# Nanobody design against a Paenibacillus V4R domain-containing protein

Target, the V4R domain-containing protein: MKKIDRSHLGDMVPLELFRTIRLIGLNQGLPLGGKGTTLTIGRKIGESLPAATVEELLMLFESLKIGIPRIIHSDEHKINIAVEDCFCKGLPSLEEEKMICDLEGAILEGSLTKILGRRVAVKEIKCNATGHEHCEYEVKL

Starting nanobody, numbered sequentially along its chain: EVQLVESGGGLVQAGESLRLSCAASGSIEDARSVGWYRQPPGKQREGVAAILSADFRDYAESVKGRFAISKANAKNTVYLQMNSLRPEDTAVYYCKVRTRREIYWGQGTQVTVSS

Here is the predicted structure of the unmutated complex.
Amino acid sequence: MKKIDRSHLGDMVPLELFRTIRLIGLNQGLPLGGKGTTLTIGRKIGESLPAATVEELLMLFESLKIGIPRIIHSDEHKINIAVEDCFCKGLPSLEEEKMICDLEGAILEGSLTKILGRRVAVKEIKCNATGHEHCEYEVKL
Amino acid sequence: EVQLVESGGGLVQAGESLRLSCAASGSIEDARSVGWYRQPPGKQREGVAAILSADFRDYAESVKGRFAISKANAKNTVYLQMNSLRPEDTAVYYCKVRTRREIYWGQGTQVTVSS
Repeated sequence: MKKIDRSHLGDMVPLELFRTIRLIGLNQGLPLGGKGTTLTIGRKIGESLPAATVEELLMLFESLKIGIPRIIHSDEHKINIAVEDCFCKGLPSLEEEKMICDLEGAILEGSLTKILGRRVAVKEIKCNATGHEHCEYEVKL
Repeated sequence: EVQLVESGGGLVQAGESLRLSCAASGSIEDARSVGWYRQPPGKQREGVAAILSADFRDYAESVKGRFAISKANAKNTVYLQMNSLRPEDTAVYYCKVRTRREIYWGQGTQVTVSS
């Protein structure tokens, strides 16, 4: 199949377009804040990512400009992942203490479930939108 | 700037072992991750092993149980112990060090495993 190239506008789009889809489409434009739909979309995206190891997933997150992840703690029960420069960086808080990076958490969940060969659960526990310097996710093993 | 120099590659027979070393020109104690990638003939570079935090080591499924990654901060050196080598492990092996702001790659060392 012939590769179609967009010669005038290029292949990159502004971050604000993605944020508009997140904030208007998924979070504000759907019933119940789009919560179930956001998690399903994120898991499907995560399952599709071409990463065979956790390290490859972390590099892929950065190359896709989703954020800059690192593992900050790990034990038999959980892995904690910090994500710097995440999609929500610089956004004003929409509601006090509301975390808005559940799509990215679901992407991690879908990818890690495939990579680790078992079901894991991912929960956002810190967010730029709630005043923290990075987003942080807890991966329950 | 950190320069990475790999050594320890070579030609071995299937079933044998090799130990790769990656000497860094500066401290790796505060690196966010250190690891090894490989590029098999005619294929894309793929991850092999990484130390992603003090308590997390990550391995490709094809090398689990056969390869072990370690580092010696006092020597600024990352190691890859490769046991039970197979012809499929034939590749150029690259060292990678990730700091907060930069990713550094070595020049690579050839590992060839004959049957």

All structures and binding outcomes here were computed, and none was measured experimentally.

## CDR1 and CDR3 at the charged residues

Round 1 made binder mutations R32K and R98D. R32 had lain against target R70 and formed a salt bridge with E84, while R98 paired with target E62. Predicted binding was weaker. K32 switched to E62 and D98 had no lasting contact, so losing either original pairing may have mattered.

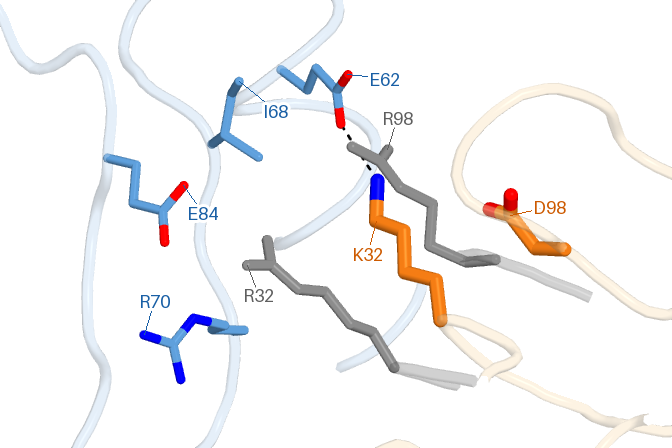
R32K and R98D near target E62, R70 and E84, with old side chains gray, new ones orange and target residues blue. These views use one predicted model apiece and draw its polar contacts as dashes; the text counts only contacts that most of the models share.

Round 2 tried R100K and R101Y on the starting design, where R100 grazed target E84 and R101 had no regular partner. The variant came out ahead in the prediction and became the incumbent. Neither position gained a contact, leaving the improvement unexplained.

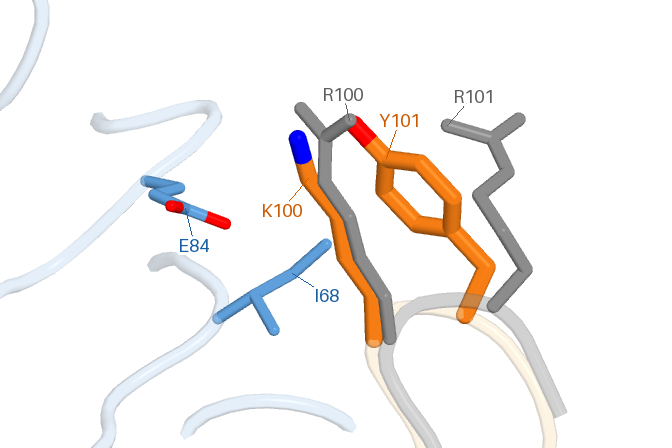
R100K and R101Y beside target I68 and E84.

## CDR2 and the neighboring loops

Round 3 introduced D58L and Y59T. Binder D58 had hydrogen-bonded to the backbone of target V54 and E55, and Y59 brushed T53. The modelled interface deteriorated sharply. L58 lay against V54 and E55, T59 lost touch, and the pose shifted. Leucine cannot accept backbone hydrogen bonds as aspartate does, a plausible cause.

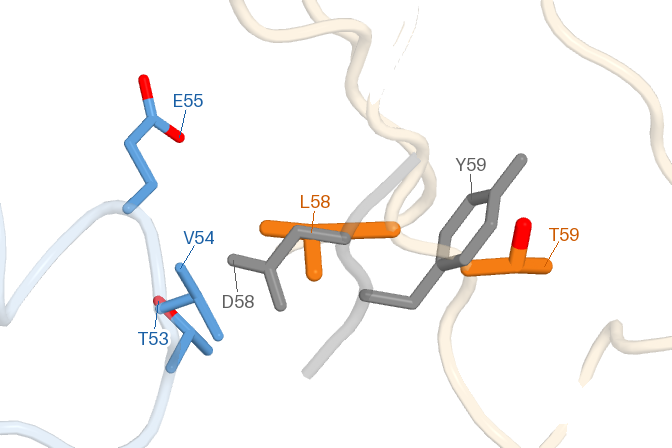
D58L and Y59T with target T53, V54 and E55.

Round 4 combined R32Y, E102K and I103V. Binder R32 had met target R70 and E84, E102 was unengaged, and I103 touched target M59. The prediction was essentially level, and the incumbent stayed. Y32 rested on I68 and R70 and hydrogen-bonded to R70 and E84, perhaps offsetting the lost salt bridge. V103 still reached M59.

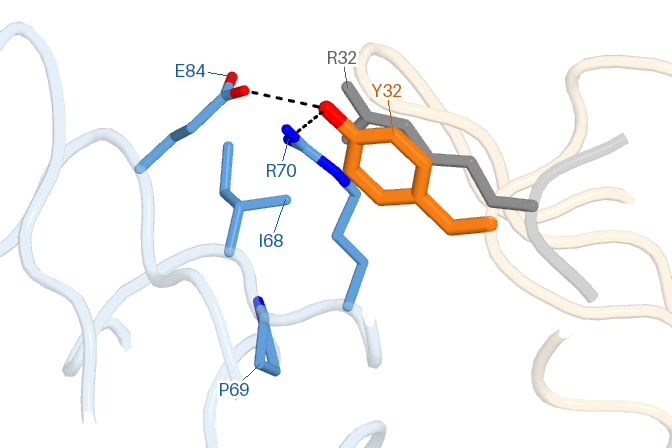
R32Y among target I68, P69, R70 and E84.

Round 5 brought R32T, S53R and F56L. Besides R32's contacts with target R70 and E84, binder S53 had touched I71, and F56 nestled among V54, I71, S74 and I79. The variant was far inferior by the score. It could not be placed reliably, so poorer filling of that largely hydrophobic patch is only one candidate cause.

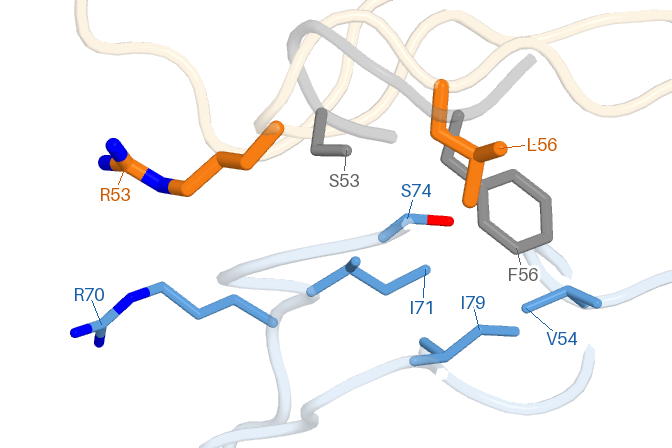
F56L and S53R overlaid on the earlier pose, near target V54, I71, S74 and I79.

In round 6, D55T and F56I replaced the binder aspartate lying against target S74 and the ring in the adjoining patch. Predicted binding was much weaker. No dependable pose emerged; a branched aliphatic side chain may be a poor substitute for the flat ring.

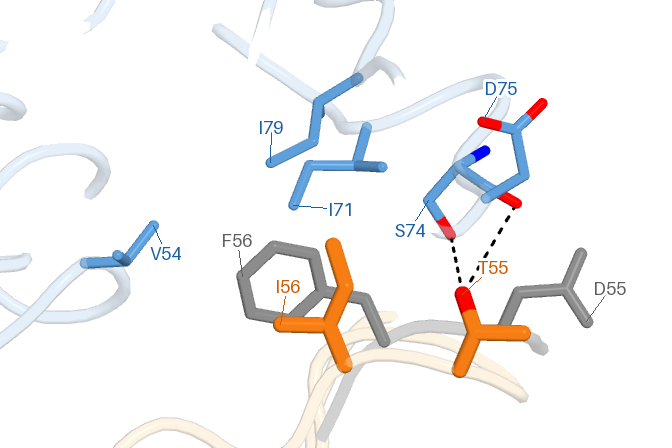
F56I and D55T with target V54, I71, S74 and I79.

Round 7 paired F56Y, at the same patch, with R98L, at the binder's salt bridge to target E62. It came out behind in the prediction. Y56 preserved the ring's contacts, whereas L98 had no stable partner and binder R32 swung from E84 to E62. The lost bridge was the more visible suspect.

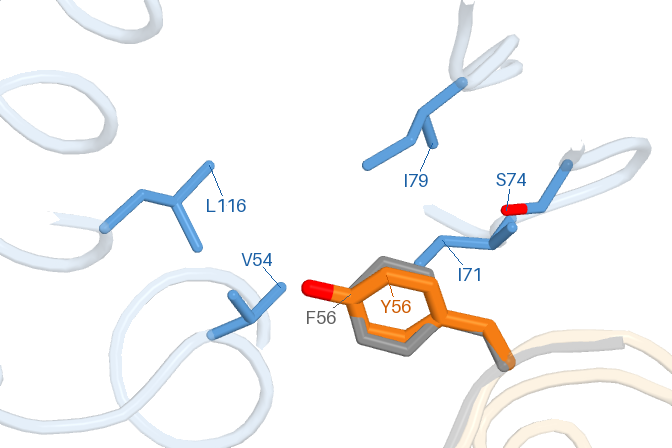
F56Y against target V54, I71, S74 and I79.

## CDR3 and the surface around target E84

Round 8 tested Y101E and I103V. Binder Y101 had no persistent contact, and I103 lay on target M59. The pair was expected to reduce affinity. Neither new residue engaged the target. Valine had kept M59 in round 4, so shortening alone was an incomplete explanation; glutamate may also have suited this acidic surface poorly.

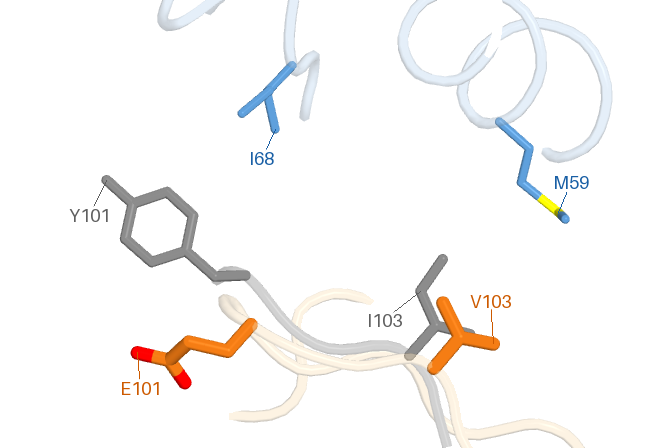
I103V and Y101E near target M59 and I68.

Round 9 made R32Y, T99I and E102D. Of the old binder residues, only R32 had held the target, at R70 and E84. The modelled interface improved, and this became the incumbent. Y32 leaned on R70, I99 and D102 stayed unengaged, and binder Y101 now packed against and hydrogen-bonded to E84. That new contact and relief of arginine–arginine repulsion may have helped, though R32Y had brought no gain in round 4's combination.

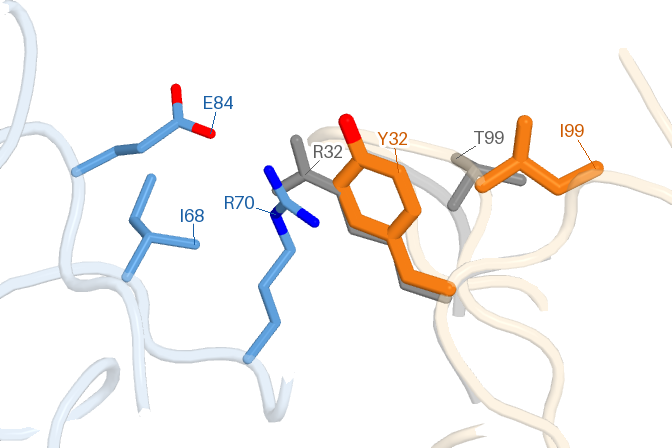
R32Y and T99I with target I68, R70 and E84.

## The hydrophobic patch and its polar border

Round 10 applied L52I, D55R and Y101H. Binder L52 had contacted target V54, E55, L58 and I71, D55 touched S74, and Y101 met I68 and E84. The variant fell far behind in the prediction. I52 kept the same partners, but R55 only skimmed S74 and H101 disengaged, which pointed toward those two mutations.

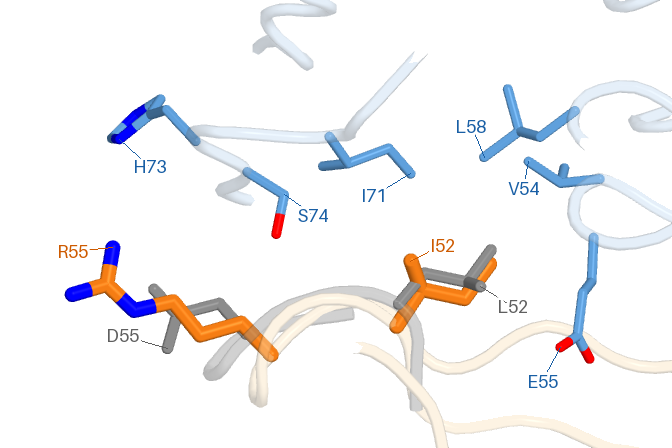
L52I and D55R near target V54, E55, L58, I71 and S74.

Round 11 combined F56W, K96E and Y101F. Binder F56 had occupied the hydrophobic patch, K96 touched target M59 and paired with E55, and Y101 hydrogen-bonded to E84. A large drop in affinity was predicted. With no trustworthy pose, crowding by tryptophan, repulsion from E55 and the missing hydroxyl all remained possible causes.

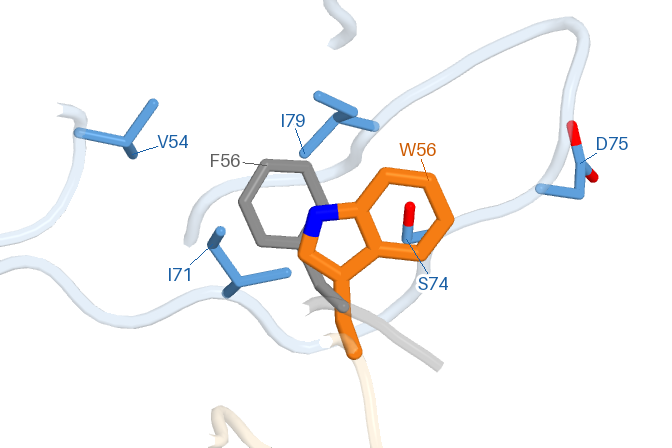
F56W overlaid on the earlier pose, with target V54, I71, S74 and I79.

Round 12 tried Y32V and D58K, replacing the binder's ring on target R70 and its hydrogen-bond acceptor at V54 and E55. By the score it was greatly inferior. Its placement was uncertain, but lysine, like leucine before it, could not have supplied aspartate's bonds.

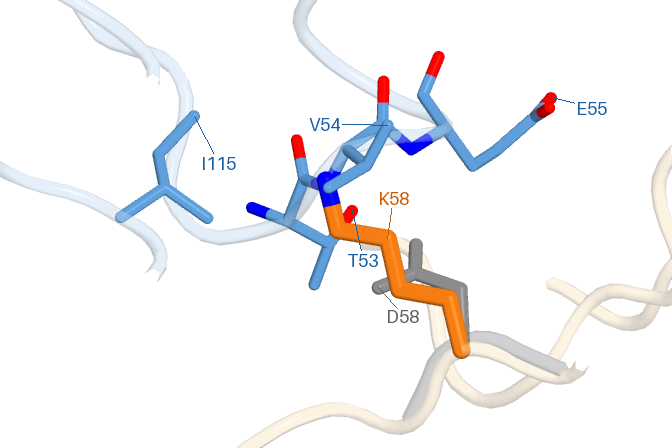
D58K overlaid on the earlier pose, beside target T53, V54 and E55.

In round 13, Y32Q and R98I altered the binder residues facing target R70 and E62. Predicted binding weakened greatly. Q32 found no partner, I98 settled on M59, and binder Y101 lost its hydrogen bond to E84. Hydrophobic packing apparently did not make up for these losses.

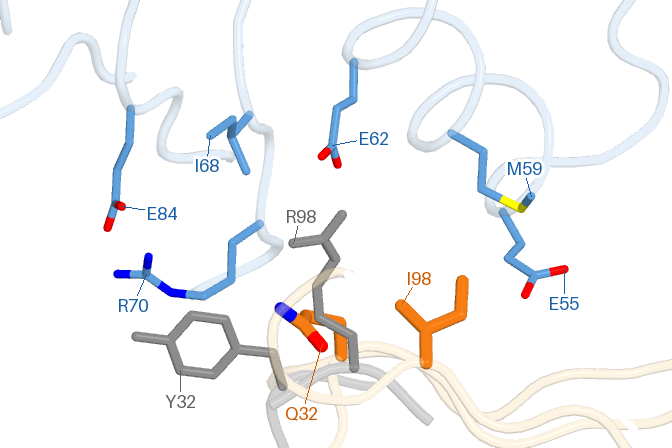
R98I and Y32Q with target M59, E62, R70 and E84.

Round 14 made L52V and R98K. Binder L52 had spanned target V54, E55, L58 and I71, and R98 paired with E62. The modelled interface deteriorated. K98 retained the salt bridge, while V52 no longer reached V54 or L58, suggesting that valine was too short.

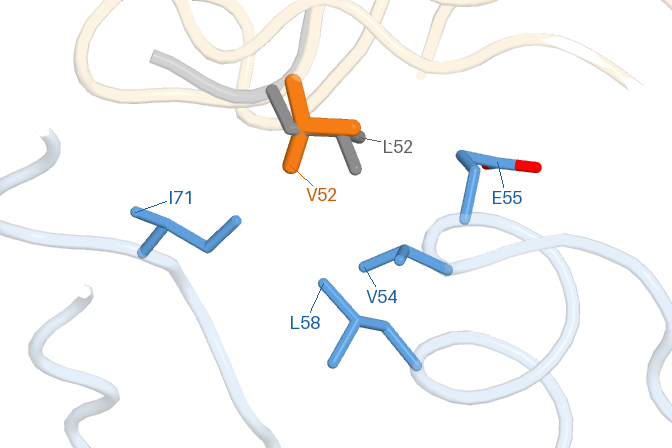
L52V among target V54, E55, L58 and I71.

## Target R70 and the helix bearing E55

Round 15 introduced Y32H and Y59F, where the binder's tyrosines had rested on target R70 and grazed T53, respectively. Predicted binding hardly changed, and the incumbent was kept. Both contacts survived, suggesting that neither hydroxyl was essential.

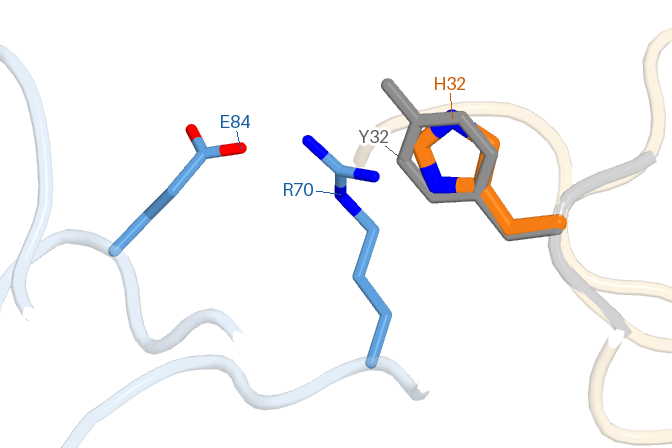
Y32H near target R70 and E84.

Round 16 joined Y32H, again at target R70, with K96L. Binder K96 had bridged to target E55 and touched M59. The variant roughly tied in the prediction and was not adopted. H32 stayed on R70 and L96 on M59. The salt bridge appeared dispensable, perhaps because binder S33 gained a hydrogen bond to E55.

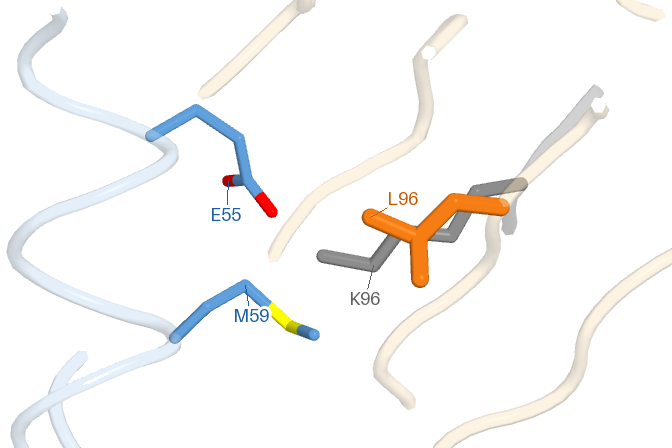
K96L beside target E55 and M59.

Round 17 tested A50P and Y101R. Binder A50 had sat against target E55, and Y101 against I68 and E84. The pair was expected to reduce affinity substantially. P50 still met E55, but R101 turned to E62, and binder G47 lost its backbone hydrogen bond to E56. Either proline's rigidity or the missing tyrosine could have been responsible.

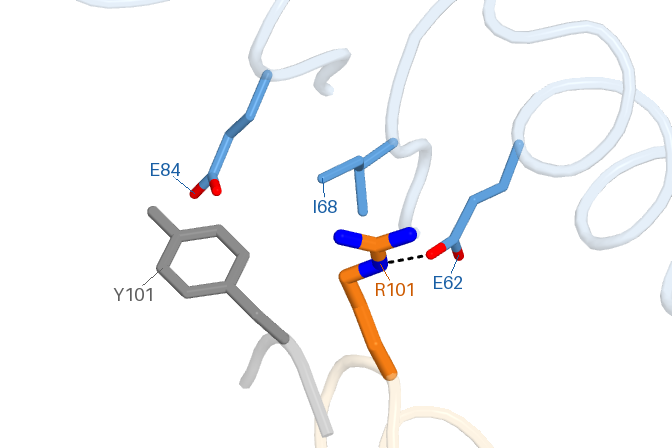
Y101R with target E62, I68 and E84.

Round 18 paired D58F with Y101R, replacing the binder's links to the backbone of target V54 and E55 and to I68 and E84. The modelled interface deteriorated severely. F58 spread over T53, V54, I115 and L116, and R101 again bridged to E62. Broader packing seemingly could not replace the lost hydrogen bonds.

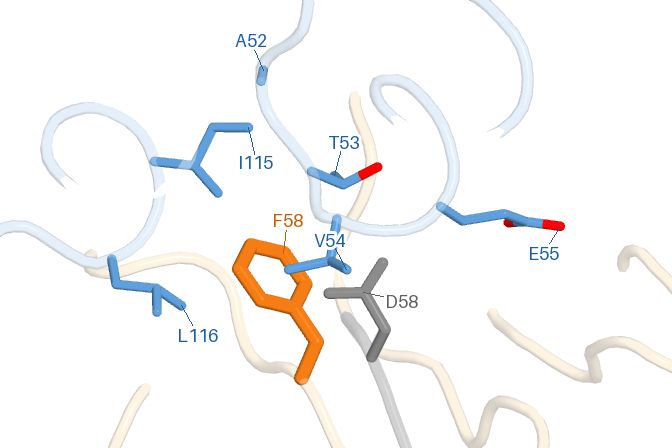
D58F near target T53, V54, E55, I115 and L116.

## What the predictions favor

The best design came from round 9 and carried R32Y, T99I, R100K, R101Y and E102D. Its interface was modelled confidently, and predicted binding was far stronger than at the start.

Final sequence: EVQLVESGGGLVQAGESLRLSCAASGSIEDAYSVGWYRQPPGKQREGVAAILSADFRDYAESVKGRFAISKANAKNTVYLQMNSLRPEDTAVYYCKVRIKYDIYWGQGTQVTVSS

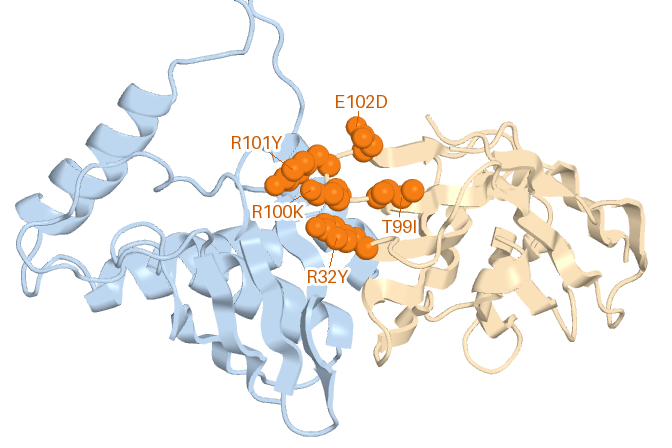
The final complex, with target pale blue, binder pale orange and side chains that differ from the start as orange spheres.

Because mutations always came in groups, preferences at single positions remain inferences. In CDR2, the predictions favored phenylalanine at binder 56 and a leucine-sized residue at 52 for the patch around target V54 and I71, with aspartate at 58 accepting hydrogen bonds from the target backbone. Binder Y37, G47 and A50 supported this region at target E55 and E56.

Elsewhere they favored tyrosine or histidine at binder 32 against target R70, a positive side chain at 98 for E62, and tyrosine at 101 for I68 and E84. Binder 96 and 103 covered target M59, and 96 tolerated leucine in place of lysine.

The predictions argued against replacing D58 or Y101, shortening L52, placing aliphatic residues or tryptophan at 56, and putting acids at 96 or 98, opposite the target's glutamates.